Mutating a minibinder against a conserved protein from Tepidicaulis

Target, the Tepidicaulis conserved protein (possibly one domain of it): MPSPIPVMAARWKEAWESLDPDRIADLYAPDAKHKSSVVARLAPEAKDNTLNGREEIRAYAKKVAGNISSFRADIIGVVTEGNKAAVEYWRVRNGEKAQRARVLELIEWEGEYLTDVRVYHE

Starting binder: SIEEMKKEIREKLKKAKKLMKKIKKKAEKGEDPEEINKLVQEANKLFKEIKKLAKKILEEGGDEDDPVLKEAKEEIRKFDKLLDKYGLGGH

Predicted structure:
Amino acid sequence: MPSPIPVMAARWKEAWESLDPDRIADLYAPDAKHKSSVVARLAPEAKDNTLNGREEIRAYAKKVAGNISSFRADIIGVVTEGNKAAVEYWRVRNGEKAQRARVLELIEWEGEYLTDVRVYHE
Amino acid sequence: SIEEMKKEIREKLKKAKKLMKKIKKKAEKGEDPEEINKLVQEANKLFKEIKKLAKKILEEGGDEDDPVLKEAKEEIRKFDKLLDKYGLGGH
């Protein structure tokens, strides 16, 4: 039997796979943080590879949505503790399964909103 | 017609290849990230159109092993690799 995925992890996956910048951003709290080593490549003004706030995340998501045709997070596993989850997944862009990458994403939330997201690449 | 769609794919591939060369050169030099992003968006649009045409050719009975469809698949793979190498696809 498959293990249940936390509601917030499912919402995170669905939002990002939609490639809708507004749907993505609105899942984050107004003052949420999103950190990834690739942030600076699309948002060079970001300090410490960190997007600060929903609106910086929206702008980043707009660039991502314009640069690729599809995004999938094919979940390998999830470890959950309270309001935090570590999501391990295959990142598939543009339908290129053979060029998938393994990613670990730490997500934290309060209520219905993501408050902190940190992305780690292999 | 299938032949007209293949011609469109060839024309779009020629443009997309030029864009990918320009993106690679600018990204290697660390040049203007806003200009690089615009070029990536333009290439992405071309590849989306190419994918749509390729799907339609196959739906109309075209040969999946046609050289133009194989080239399109290879160039899309190269585009995805370029995005990954320079972090231009996000996440």

All structures and effects here were computer predictions, and none was confirmed by experiment.

1. The first mutant carried K81F, L83I and L88K. Binder K81 had grazed target Q99, L83 had brushed the target around R93, and the backbone of L88 had hydrogen-bonded to target N67. Predicted affinity fell sharply. No reliable complex emerged, so the cause was unclear, though K88 may have brought an unwelcome positive charge near the target's arginines.

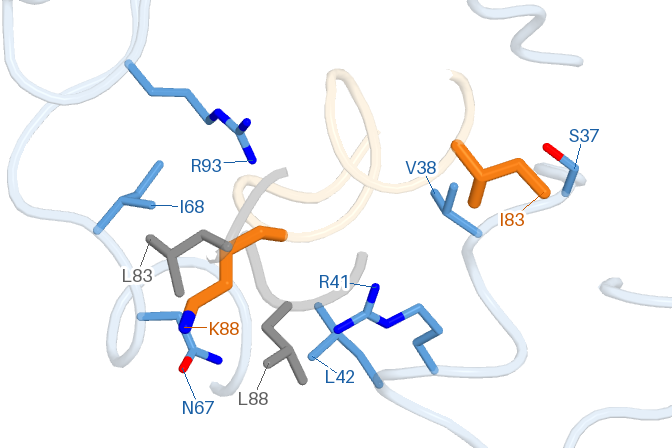
L88K and L83I beside target R41, N67 and R93, with old side chains gray, new ones orange and target residues blue. These views use one predicted model apiece and draw its polar contacts as dashes; the text follows the consensus of the predictions, so the two can differ.

2. Next came V40L, K51L and K85Y. In the binder's second helix, V40 had rested against target N67, and K51 had hydrogen-bonded to target S69 and the N94 backbone; K85 had no lasting contact. The modelled interface became much weaker, with no dependable placement. Leucine could not supply the lysine's hydrogen bonds, one possible cause.

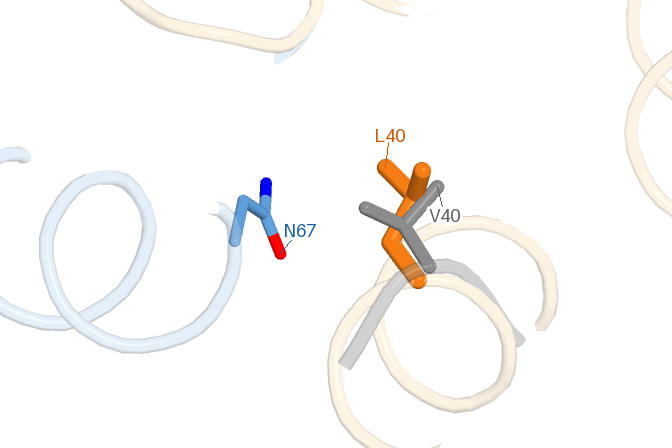
V40L next to target N67.

3. D84E, L88M and G89N altered the binder's third helix and tail. D84 had formed salt bridges with target R91 and R93, while the backbones of L88 and G89 had bonded to target N67 and R93, respectively. The mutant was predicted to bind far less tightly. Its position was uncertain; a longer acid or a less flexible tail might have fitted the arginines poorly.

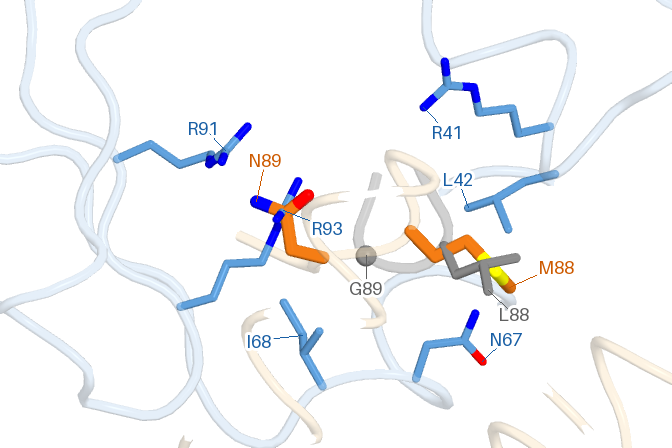
L88M and G89N laid onto the parent's pose, near target N67, R91 and R93.

4. This mutant combined N44G, K48V and K51M. Binder N44 had hydrogen-bonded to the target backbone at G66, I68 and S69, K48 had leaned on target S69, and K51 had bonded to S69 and N94. In predicted binding, it was far inferior to the parent. No credible complex formed, plausibly because three polar side chains facing one target loop were gone.

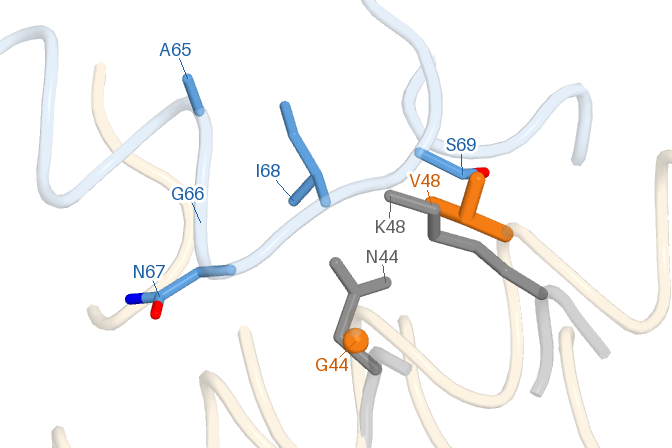
N44G and K48V along target residues A65 to S69.

5. L83I, D84Y and H91R replaced a marginal contact, the acid pairing with target R91 and R93, and the terminal histidine, which had nestled against target W16 and F71 and bonded to E105. The complex was expected to form less readily. Binder R91 kept those aromatic contacts and paired with target E105, and I83 met target R93, but Y84 merely lay against target R91. The lost salt bridges may have outweighed the gains.

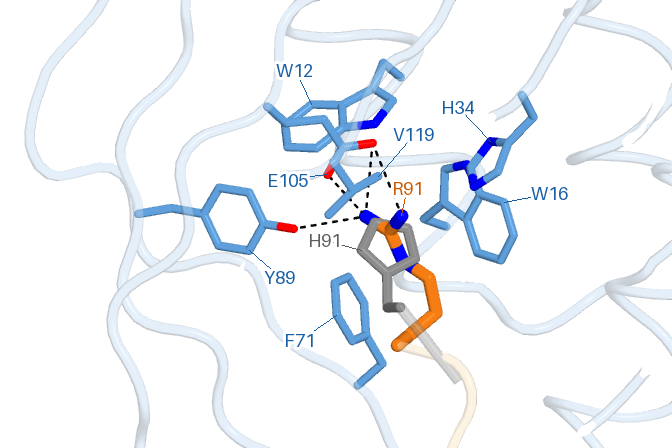
H91R among target W12, W16, F71, Y89 and E105.

6. E34D, L83A and Y86N each shortened a binder side chain. E34 had formed a salt bridge with target K63, while L83 and Y86 had only skimmed the target, the latter at R41. Computed affinity dropped steeply, and the binder could not be placed reliably. Aspartate perhaps fell short of K63, or the smaller residues supported the binder's fold less well.

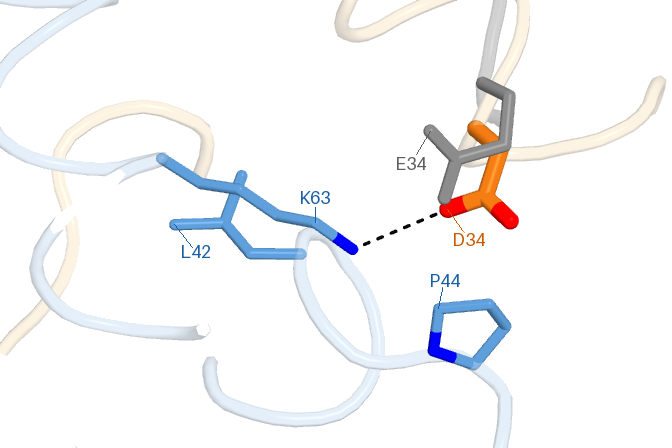
E34D near target L42, P44 and K63.

7. N44Y, G87Y and L88M were introduced together. Binder N44 had gripped the target's G66–S69 backbone, G87 had hovered by target V38, R41 and L42, and L88 had bonded to N67. The predicted interface weakened greatly. No trustworthy arrangement remained; tyrosine, like glycine earlier, lacked the amide that seemed to suit position 44.

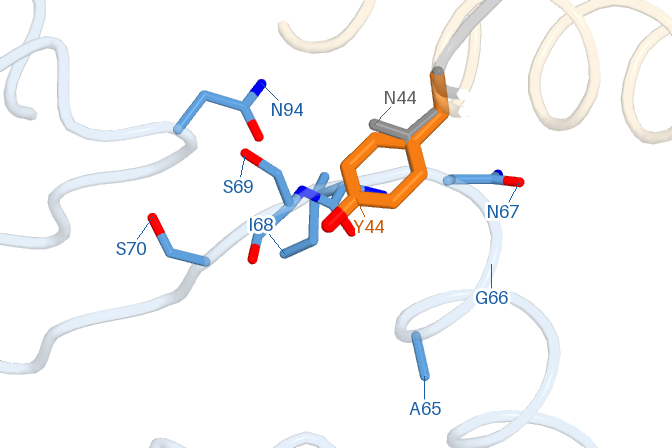
N44Y laid onto the parent's pose, beside target G66, N67, I68 and S69.

8. Of the residues changed by E49K, K70Q and D80N, only D80 had touched the target consistently, lying against E96 and bonding to Q99. The mutant was predicted to bind about as tightly as the parent, which was retained. N80 bonded instead to target N94 and the R93 backbone, apparently an even exchange, while the other two stayed out of contact.

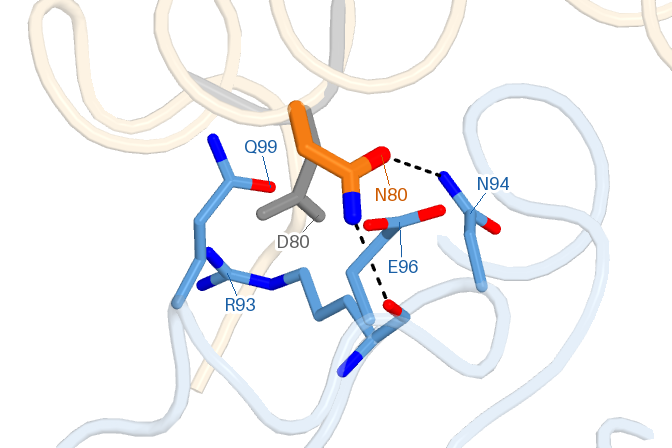
D80N with target R93, N94, E96 and Q99.

9. D80N returned alongside R77Y and G87P. Binder R77 had met target Q99 through contact and a backbone hydrogen bond, D80 had engaged E96 and Q99, and G87 had grazed V38. This mutant was superior in predicted binding and became the parent. Y77 preserved the Q99 contacts, N80 bonded to target N94 and Q99, and P87 settled against V38. Elsewhere, binder N37 reached the target's R41 backbone and H91 reached W12. Proline may have stiffened the tail, but no mutation could be credited alone.

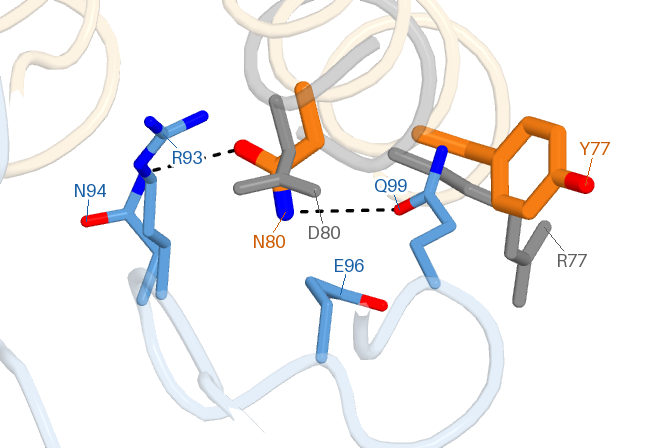
D80N and R77Y facing target R93, N94, E96 and Q99.

10. The new parent received A27M, F79I and D84E. Binder A27 had just reached target R41, F79 had brushed N67 and N94, and D84 had paired with the two target arginines. The complex was predicted to form far less readily, with no convincing geometry. This second setback involving D84E suggested that side-chain length mattered as well as charge.

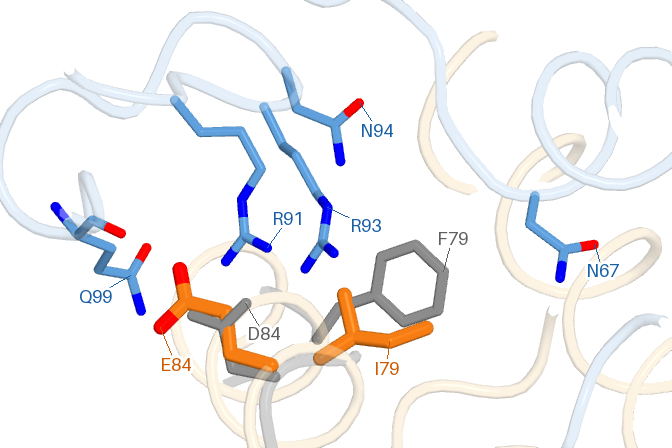
D84E and F79I laid onto the parent's pose, near target N67, R91, R93 and N94.

11. L13I and K25R changed first-helix residues with no stable target contact, and K81E changed one that grazed target Q99. Predicted affinity rose, and all three were carried into the next parent. The new residues touched the target no more than the old, so contacts did not explain the gain.

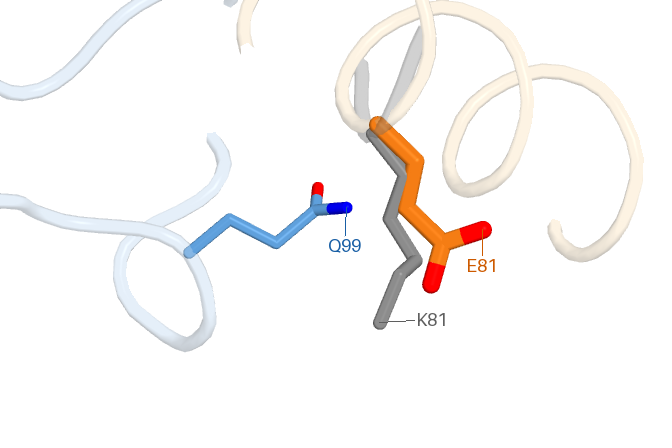
K81E beside target Q99.

12. I76M, Y86E and G89H followed. Binder I76 had rested on target E96, Y86 had lain against R41 and bonded to it through its backbone, and G89 had lightly touched V64, I68 and R93. The computed interface became much weaker. H89 contacted target V38 and R93, but M76 drew back from E96 and E86 kept only the backbone bond. Binder G90 lost its bond to R93, and H91 lost W12 and Y60, suggesting a displaced tail.

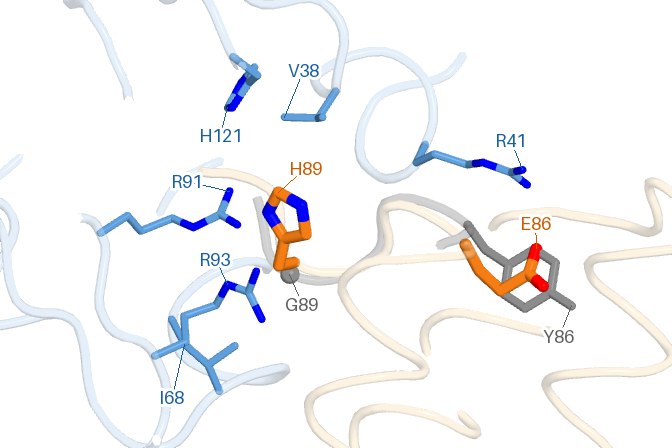
G89H and Y86E near target V38, R41, R91 and R93.

13. N37Q, K51I and L58E all fell in the second helix. Binder N37 had bonded to target N67 and the R41 backbone, K51 had bonded to S69 and N94, and L58 had no regular partner. The mutant was expected to bind less tightly. Q37 kept N67 but traded R41 for target K63, whose salt bridge with binder E34 disappeared. I51 scarcely reached S69, again hinting that a hydrophobic residue could not replace this lysine.

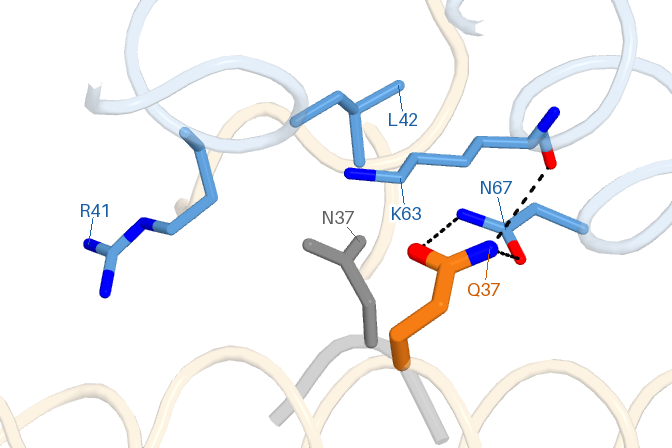
N37Q among target R41, L42, K63 and N67.

14. N37Q was next combined with A27I and F79W. Besides the N37 bonds, the parent had a backbone bond from A27 to target R41 and faint F79 contacts with N67 and N94. Predicted binding was on par with the parent, which stayed. Q37 again turned to target K63, while I27 and W79 were marginal at the interface. Glutamine thus seemed tolerable, making its companions in the previous mutant the likelier culprits.

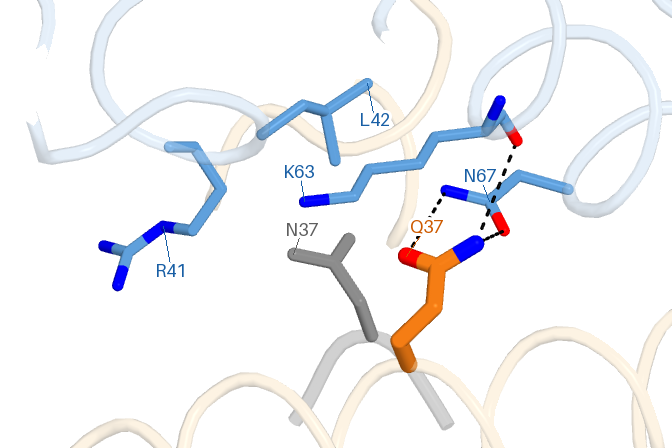
N37Q with target R41, K63 and N67.

15. This mutant bore A27L, Y86F and G89E. Binder A27 and Y86 had both engaged target R41, and G89 had sat close to I68 and R93. The modelled complex formed far less readily and had no settled arrangement. As with the earlier replacements at 89, losing glycine may have hindered the tail's turn.

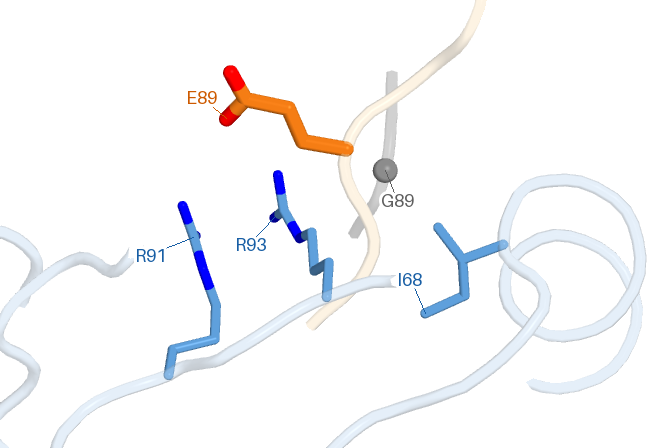
G89E near target I68, R91 and R93.

16. N37M, Y77L and H91I changed three contact residues. Binder N37 had bonded to target R41 and N67, Y77 had adjoined Q99, and H91 had sat among W12, W16 and F71 while bonding to E105. Predicted affinity fell a long way. L77 kept Q99, but M37 lost both hydrogen bonds, I91 lost W12 and E105, and the binder's E34 salt bridge broke. Nonpolar contact probably could not replace these polar links.

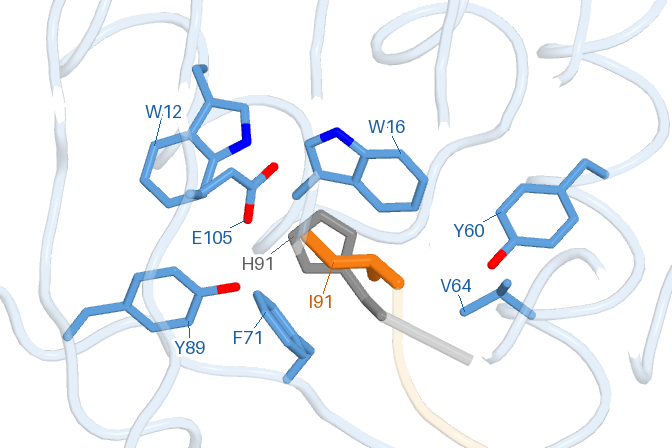
H91I among target W12, W16, Y60, F71 and E105.

17. I36E, N44Q and L88Y were tested together. Binder I36 had grazed target R41, N44 had bonded to the G66 and I68 backbone, and L88 had lain against R41 while bonding to N67. The interface was computed to be much weaker, with no reliable placement. Glutamine kept the amide, so its extra length may have mattered, though the other mutations could equally have been responsible.

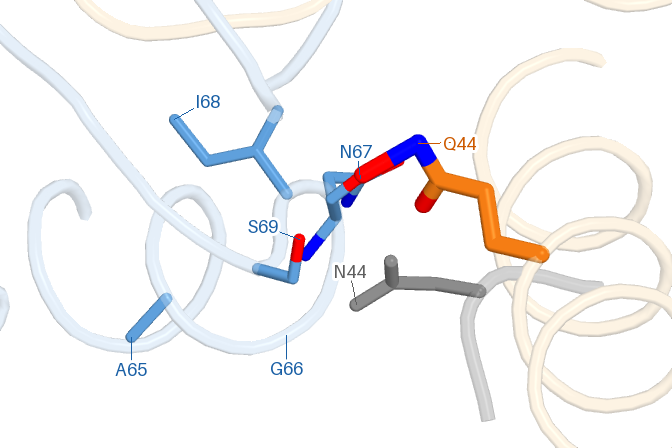
N44Q along target residues A65 to S69.

18. Q41Y, E81D and P87R changed binder residues that had rested on target G66, brushed Q99 and lain against V38, respectively. The mutant was predicted to bind less tightly. Y41 and R87 kept those contacts, and new bonds joined D81 to target Q99 and R87 to target S37. However, binder E34 lost K63 and H91 lost W12, so the local gains perhaps came at a cost to the overall fit.

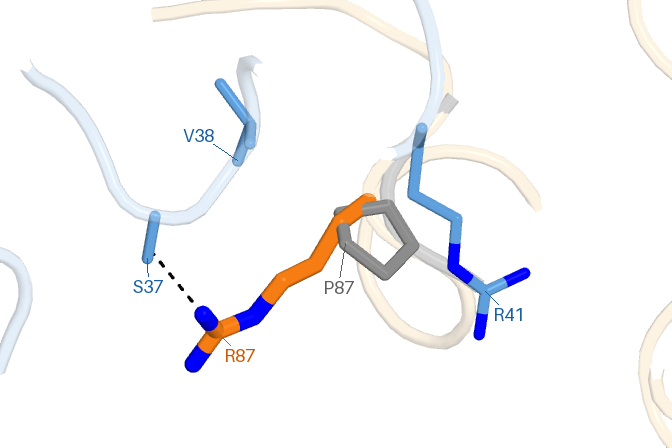
P87R beside target S37, V38 and R41.

The best design was mutant 11, which carried L13I, K25R, R77Y, D80N, K81E and G87P and had a confidently modelled interface that outranked the start: SIEEMKKEIREKIKKAKKLMKKIKRKAEKGEDPEEINKLVQEANKLFKEIKKLAKKILEEGGDEDDPVLKEAKEEIYKFNELLDKYPLGGH

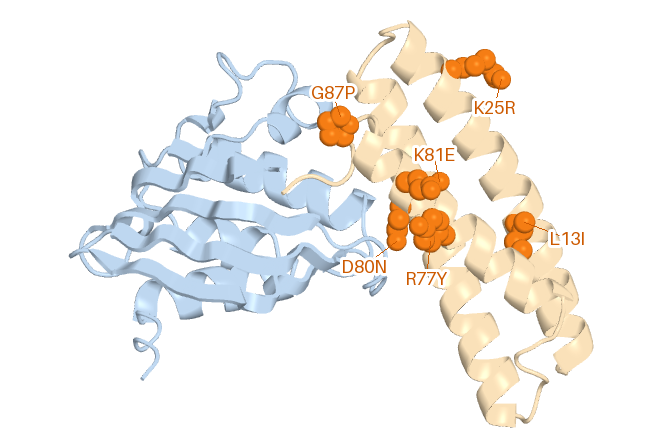
The final complex, with the target pale blue, the binder pale orange and side chains differing from the start as orange spheres.

Because mutations came in groups, the lessons for single positions remained inferences. Along the binder's second helix, the predictions favored precisely sized polar side chains: glutamate at 34 for target K63, an amide at 37 for N67, asparagine at 44 for the G66–I68 backbone, and lysine at 51 for S69 and N94. In the third helix, they favored aspartate at 84 for target R91 and R93, and accommodated Y77 and N80 near Q99.

In the tail, they favored Y86 and L88 against target R41, proline at 87 against V38, glycine at 89, and histidine at 91, which combined contact with the target's aromatic residues and a hydrogen bond to E105. They disfavored mutants that swapped hydrogen-bonding side chains for hydrophobic ones at 37, 51 or 91, resized N44 or D84, or replaced Y86, L88 or G89.